# Substitutions in a minibinder against protein phosphatase PrpC

The target is protein phosphatase PrpC from Pseudomonadota.

Target sequence: MQIFAFSDKGPRTNNQDSFCVETKGIETIACVADGVGGNQGGEIASQLAVDSFKESFVAGLQLTACLEAAHRSINEQAALDPALHGMATTFTAIHWDGGILKGVHTGDSRAYLLRDFGLKQLTKDHTEVARLVAEGKISKEDSVHYPRKNVLTSALGTHKSLLIDEFSFEVEAGDRLLLITDGIHGVVTKKCLVSLSIAHADFIEFCEEVIKKVNYITATDNFTLVGLEF

Starting binder sequence: MQTFTARLDAARGLLILEDARGFEIFVDISQDLVDALPPGYYEVDATITPREPDDDRREQEVTFTIAGALRRRRR

Structure prediction before any mutation:
Amino acid sequence: MQIFAFSDKGPRTNNQDSFCVETKGIETIACVADGVGGNQGGEIASQLAVDSFKESFVAGLQLTACLEAAHRSINEQAALDPALHGMATTFTAIHWDGGILKGVHTGDSRAYLLRDFGLKQLTKDHTEVARLVAEGKISKEDSVHYPRKNVLTSALGTHKSLLIDEFSFEVEAGDRLLLITDGIHGVVTKKCLVSLSIAHADFIEFCEEVIKKVNYITATDNFTLVGLEF
Amino acid sequence: MQTFTARLDAARGLLILEDARGFEIFVDISQDLVDALPPGYYEVDATITPREPDDDRREQEVTFTIAGALRRRRR
Repeated sequence: MQIFAFSDKGPRTNNQDSFCVETKGIETIACVADGVGGNQGGEIASQLAVDSFKESFVAGLQLTACLEAAHRSINEQAALDPALHGMATTFTAIHWDGGILKGVHTGDSRAYLLRDFGLKQLTKDHTEVARLVAEGKISKEDSVHYPRKNVLTSALGTHKSLLIDEFSFEVEAGDRLLLITDGIHGVVTKKCLVSLSIAHADFIEFCEEVIKKVNYITATDNFTLVGLEF
Repeated sequence: MQTFTARLDAARGLLILEDARGFEIFVDISQDLVDALPPGYYEVDATITPREPDDDRREQEVTFTIAGALRRRRR
């Protein structure tokens, strides 16, 4: 297994993204979190979520319960400091046990699996625009111009109802997993990612070319990529 | 030869194929074909082959050749 991790503030003053990747024996956990909120709230929420996830996982909680615990921790912190009111974060995480890839997700960060000539998105965006597309109220083509396309319908720390999606997939040797924040997937298309994956047999070189593409197109936000090649 | 479901992305000039495991393949199609295809979903029986890059020094995306048959799915 090869591992790549990169996070950068881009044109923002602060980096409100957080991530982890940790290997223990044959097992791996990885996550990305895209924090939102003023007064450093986004940075605090994303880092707290990552720290809480790691701690809960080591304590033996199931992945969904890890996110529920992180959600409570963010709300408790916000209750102690009014300056942090409304802080929230997306969270997308996986656990590889040596056979099955399992994941949990809330928000609009994404997990992509790349195999051969194709890409599978393992996650569904928890955004207003994604809901409208799924309900048939706007087309995928029209969603590109939707003015509220970054409005989340779920995140850790939200005052709204928390939605946690679970996913699992049997990965094969040579599969490439990307956990990415919207600073990546809002800049680099799925088609471009597949093209780069096919063109670069070296996994680290592939991930570096993705980062170079974000910079070439011009980064618009914090951007984070955690990659695994199985 | 494999069977895919497919959808048209007219704005980007793409036919987006999906295999049984949910992997999407992004295929460039001509504007003539875009103009000839009504909105909707399709089935494609095809072999997909990557094309060779024209020039090693250019950042060109990998593209594909489709050989097969296309038919419209019911809504």

All structures and binding effects described here are computed rather than measured, and experiments could show otherwise.

## I48Y/E59D/F64L

For I48Y/E59D/F64L, predicted binding is lower than for the starting design, which remains the baseline. Binder F64 rests against target F117 and I198, whereas the smaller L64 makes no lasting contact. Y48 engages target F117 more fully than I48, and position 59 stays off the interface. Elsewhere, binder V62 replaces I25 against F117, while the E61 salt bridge to target K191 and the V62 hydrogen bond to target S195 disappear. These losses may outweigh the new packing, but no single substitution can be blamed.

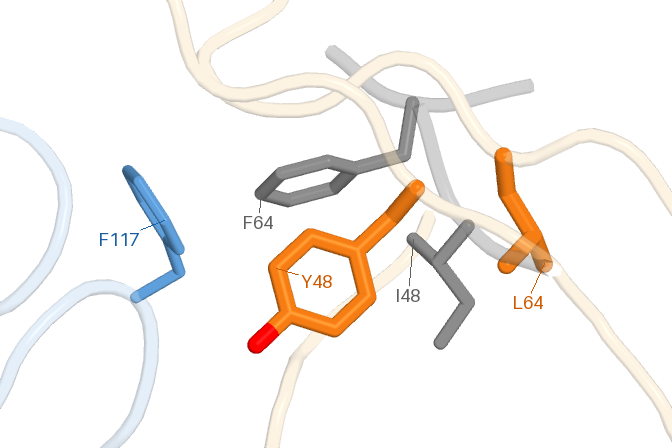
F64L and I48Y near target F117, with the old binder laid onto the new pose (old side chains gray, new ones orange, target residues blue). These views use one predicted model apiece and draw its polar contacts as dashes; the text counts only contacts that most of the models share.

## P53G

The P53G variant looks like a better binder than the baseline in the prediction, and becomes the new baseline. Neither residue at this fourth-strand position contacts the target consistently. However, binder I48 and Q60 now settle against target F117, and R58 against target I198, while E61 and V62 release target K191 and S195, respectively. Replacing rigid proline with flexible glycine may let the fourth and fifth strands adjust to this hydrophobic patch.

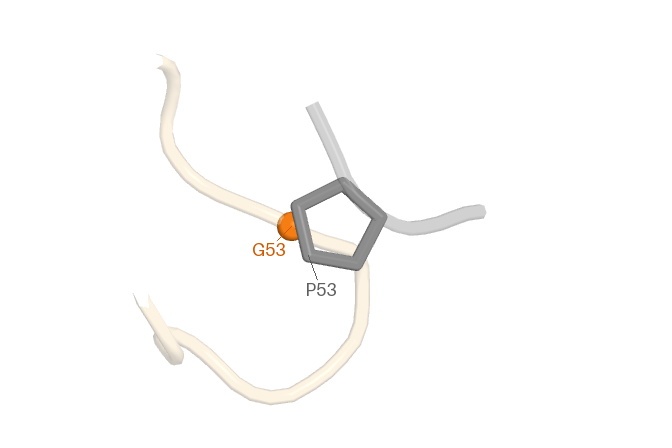
P53G, with no target residue close enough to be drawn.

## L8H/I25T/A69P

In this model, L8H/I25T/A69P appears to leave the binder better at binding the target, and all three substitutions join the baseline. In the third strand, I25 only grazes target F117 and G118, whereas the T25 hydroxyl forms a hydrogen bond to the F117 backbone. H8 brushes target E141, binder D9 comes near that same like-charged residue, and P69 stays off the interface. The hydrogen bond is a possible contributor, but its effect is not isolated.

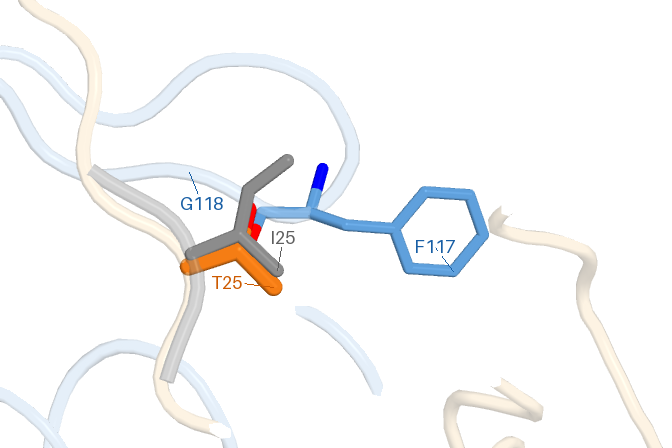
I25T beside target F117 and G118.

## L70I

Predicted binding after L70I is on par with that of the baseline, so L70 is retained. Neither isomer makes a persistent target contact from this loop, which probably explains the indifference.

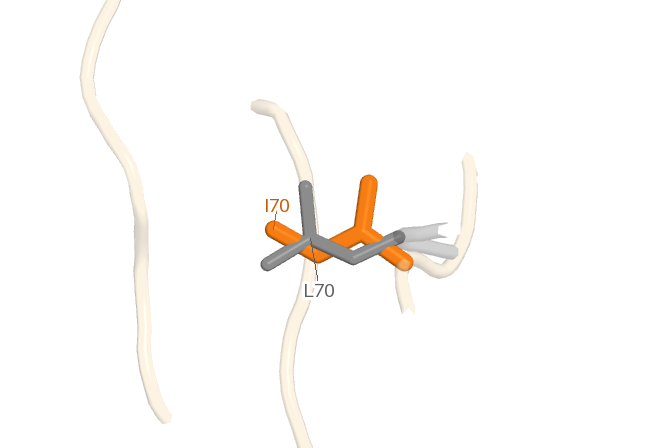
L70I, with no target residue near enough to show.

## I48Y

With I48Y alone, modelled binding weakens sharply, and I48 stays. The fourth-strand isoleucine sits against target F117, but the tyrosine holds no stable contact here, and binder R57 also leaves target A199. The larger ring may fit poorly in this part of the interface. That reading also suits the earlier triple variant, where Y48 reaches F117 but other contacts give way.

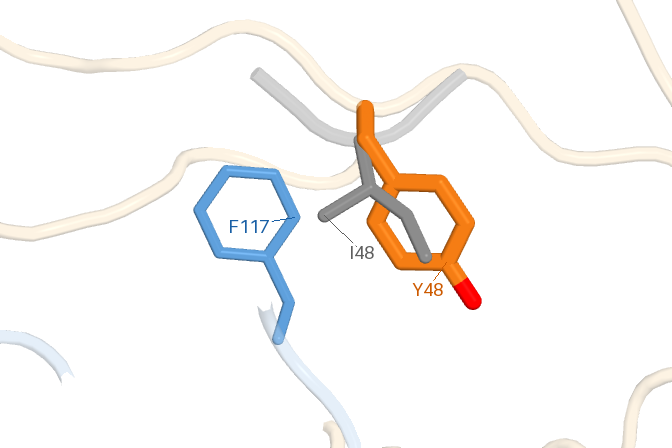
I48Y and target F117.

## R74P

One would expect the R74P variant to bind the target about as tightly as the baseline, which is unchanged. This position in the C-terminal loop has no regular target contact before or after, so removing its charge appears to cost little.

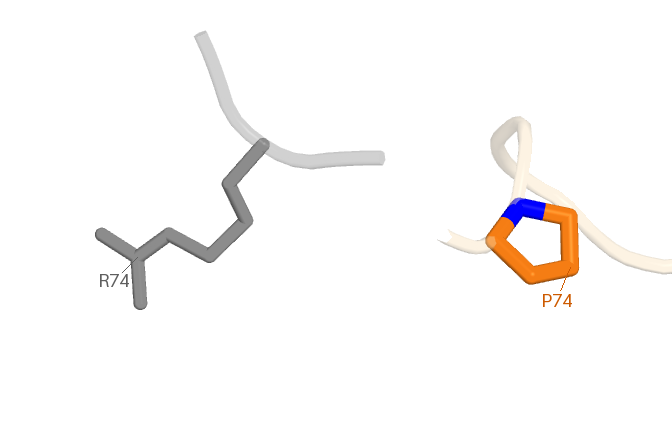
R74P, with the old binder laid onto the new pose and no target residue within drawing range.

## I48L/R58L/Q60R

For I48L/R58L/Q60R, computed binding is much lower, and the variant is dropped. L48 still meets target F117, but the pose shifts. In the fifth strand, L58 exchanges packing against target I198 for a hydrogen bond from its backbone to target H200. R60 leaves F117 to hydrogen-bond with target S195 and lie along I198 and A199.

Binder E59 and E61 gain salt bridges to target K213 and K191, respectively, while E24 loses its bridge to target K190 and R57 parts from target A199. The new polar contacts apparently cannot compensate for the disturbed arrangement, although the responsible substitution is unknown.

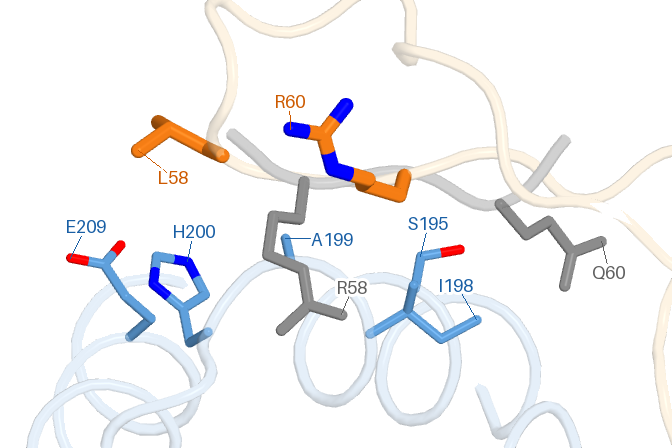
R58L and Q60R near target S195, I198, A199 and H200, with the old binder laid onto the new pose.

## R21D/F23R/E59R

The R21D/F23R/E59R variant is predicted to be a far worse binder than the baseline and is not kept. Binder F23, in the third strand, nestles among target L113, R115, G118, L119, K120 and F169. R23 retains only R115 and L119, and puts a positive charge beside R115. D21 loses the salt bridge to target E172, while position 59 remains marginal. A charged side chain in a largely nonpolar site is the likeliest cause, though F23R is not tested alone.

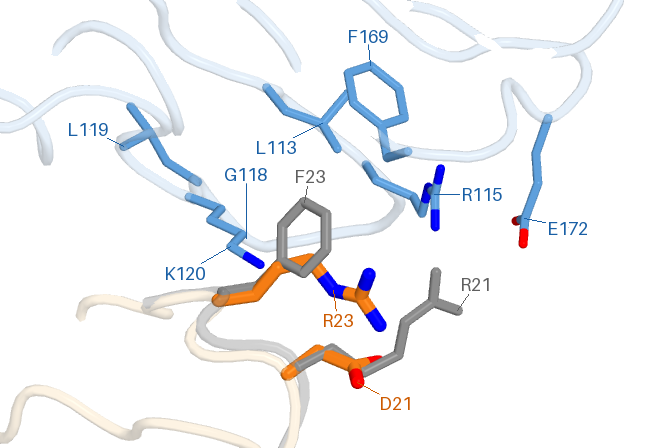
F23R and R21D among target L113, R115, L119, K120, F169 and E172.

## R21A

In this model, R21A appears to leave the binder no better or worse at binding the target, and R21 is kept. Alanine in this loop gives up the salt bridge to target E172, but also removes a positive charge near target R115, so the effects may cancel. The hydrogen bond to target K120 survives because it uses the binder's backbone.

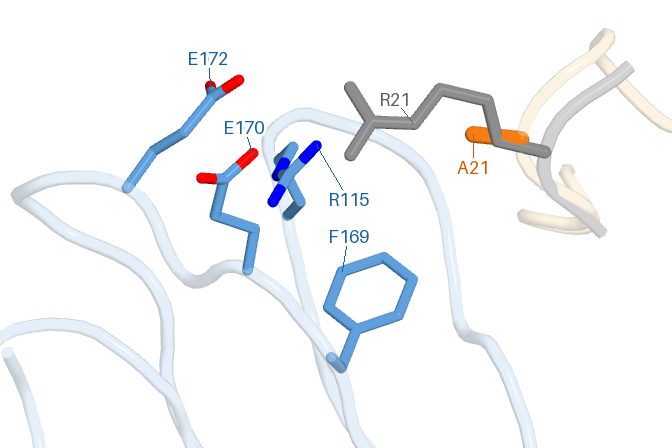
R21A near target R115, F169, E170 and E172.

## R21S/G22A/F26P

Predicted binding after R21S/G22A/F26P is far worse than that of the baseline, which stands. The variant cannot be placed reliably on the target, so its contacts are unknown. In the baseline, binder G22 skims target L119 and K120, and F26 lies against target K190, K191 and V194. Proline removes both that aromatic ring and a backbone hydrogen-bond donor, which could disrupt the third strand, but the other substitutions may contribute.

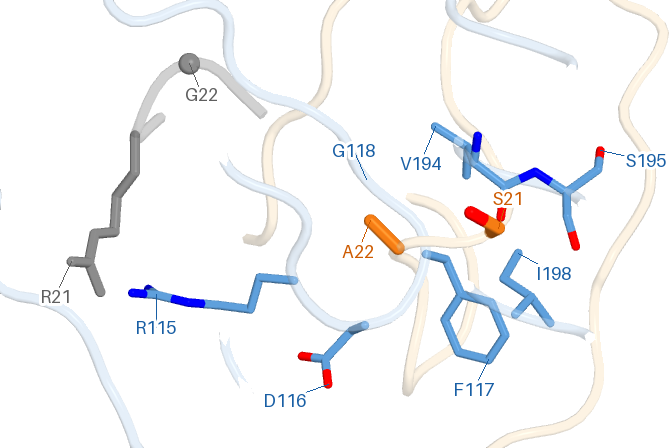
R21S and G22A, with the variant laid onto the earlier design's pose and target residues including R115, F117, G118 and V194.

## T25Y

With T25Y, modelled binding holds steady, and T25 remains. Tyrosine loses the hydrogen bond to the backbone of target F117 and instead leans against F117 and G118. Packing seems able to stand in for the polar contact, so that hydrogen bond does not appear essential.

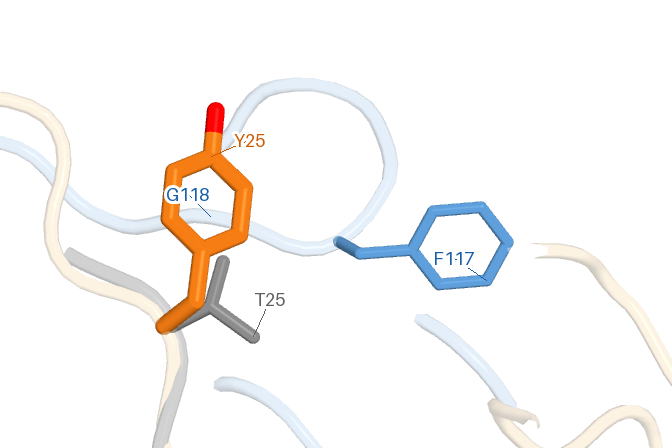
T25Y beside target F117 and G118.

## G22D/F26D/E59W

One would expect the G22D/F26D/E59W variant to bind much more weakly than the baseline, and it is set aside. D22 gains a salt bridge to target K120, and W59 only grazes target I198. D26 keeps contact with target K191 but loses K190 and V194, and binder R57 leaves target A199. Lost packing at position 26 plausibly outweighs the new charge pair, although this variant cannot separate the effects.

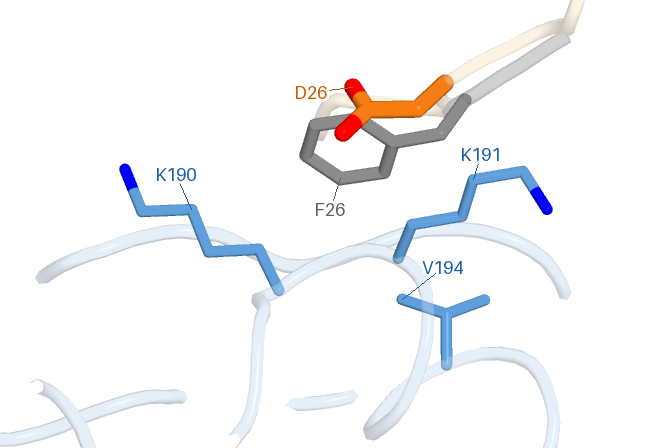
F26D facing target K190, K191 and V194.

## P50E

For P50E, predicted binding is steady, and the baseline keeps P50. Glutamate preserves this fourth-strand position's contact with target F117, perhaps through its methylene groups. Binder R58 adds a hydrogen bond to the backbone of target I198 and a contact with target A201, without evident benefit.

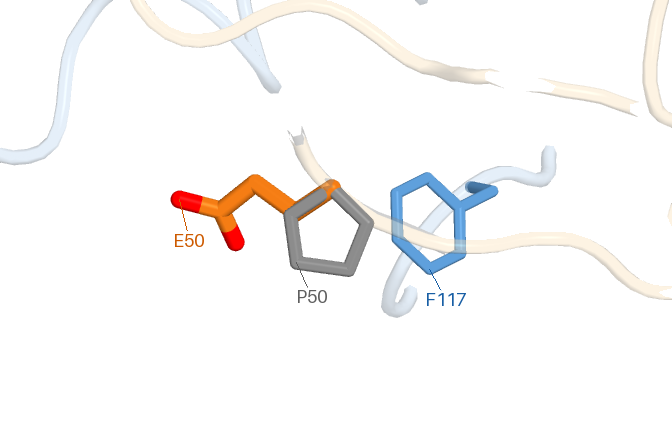
P50E next to target F117.

## F26D

The F26D variant looks like a far worse binder than the baseline in the model, so F26 stays. Aspartate again touches target K191 while losing K190 and V194. The salt bridge from binder E24 to target K190 also disappears, as does the R57 contact with target A199, though Q60 gains target I198.

This substitution alone is thus enough for a large predicted loss. Two target lysines might seem to invite an acid, yet D26 forms a salt bridge with neither. Their hydrocarbon stems, together with V194, probably offer a surface better suited to a ring.

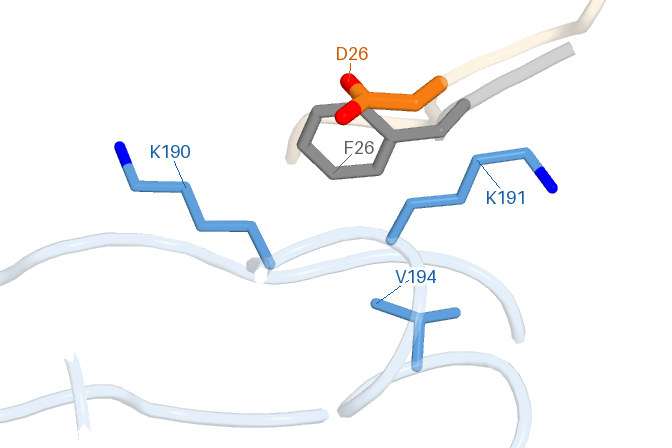
F26D with target K190, K191 and V194.

## A6G/T25I/P50L

In this model, A6G/T25I/P50L appears to leave the binder much worse at binding the target, and it is not adopted. I25 loses the hydrogen bond to target F117, and L50 only brushes target F117 and I198. Binder V62 gains contact with both, but R21 loses its hydrogen bond to target K120, and R57 and R58 release target A199 and I198. Position 6 stays off the interface, although glycine could loosen the first strand. A poorer fit around F117 is plausible, but the individual contributions are unresolved.

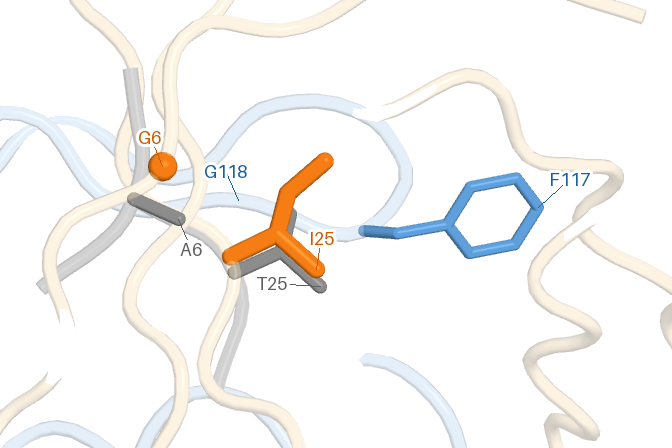
T25I and A6G, shown with target F117 and G118.

## Final design: L8H/I25T/P53G/A69P

The best design carries L8H/I25T/P53G/A69P. It is predicted to bind better than the starting design, and its interface is modelled with confidence.

Final binder sequence: MQTFTARHDAARGLLILEDARGFETFVDISQDLVDALPPGYYEVDATITPREGDDDRREQEVTFTIAGPLRRRRR

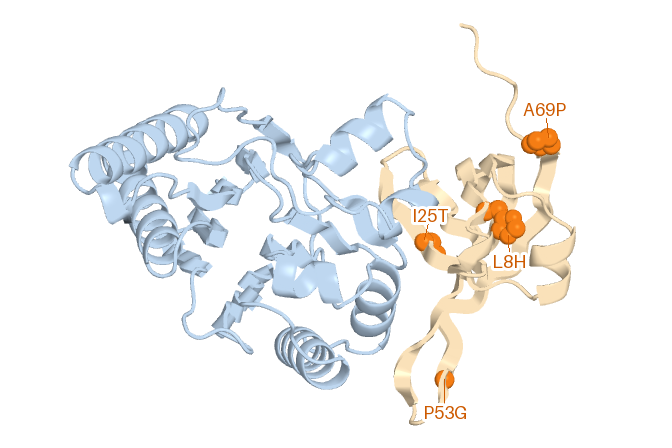
The whole final complex, with the target pale blue, the binder pale orange and side chains that differ from the start as orange spheres.

The predictions favor an interface built on the binder's third strand, with large hydrophobic side chains at two positions: F23 in the site around target L113, L119 and F169, and F26 against target K190, K191 and V194. Acids sit alongside these rings. Binder E24 pairs its backbone with target L119 and forms a salt bridge to K190, while D28 bridges to target K191.

They also favor enclosing target F117, with isoleucine at binder position 48, threonine or tyrosine at 25, proline or glutamate at 50, and glutamine at 60. Glycine at 53 may help this arrangement, in which binder R57 and R58 reach target A199 and I198. Binder positions 21, 70 and 74 tolerate the single substitutions tested.

The predictions argue most directly against aspartate at 26 and tyrosine at 48. With less certainty, since the evidence comes from combined substitutions, they also disfavor arginine at 23, proline at 26, and fifth-strand changes that trade established packing for polar contacts.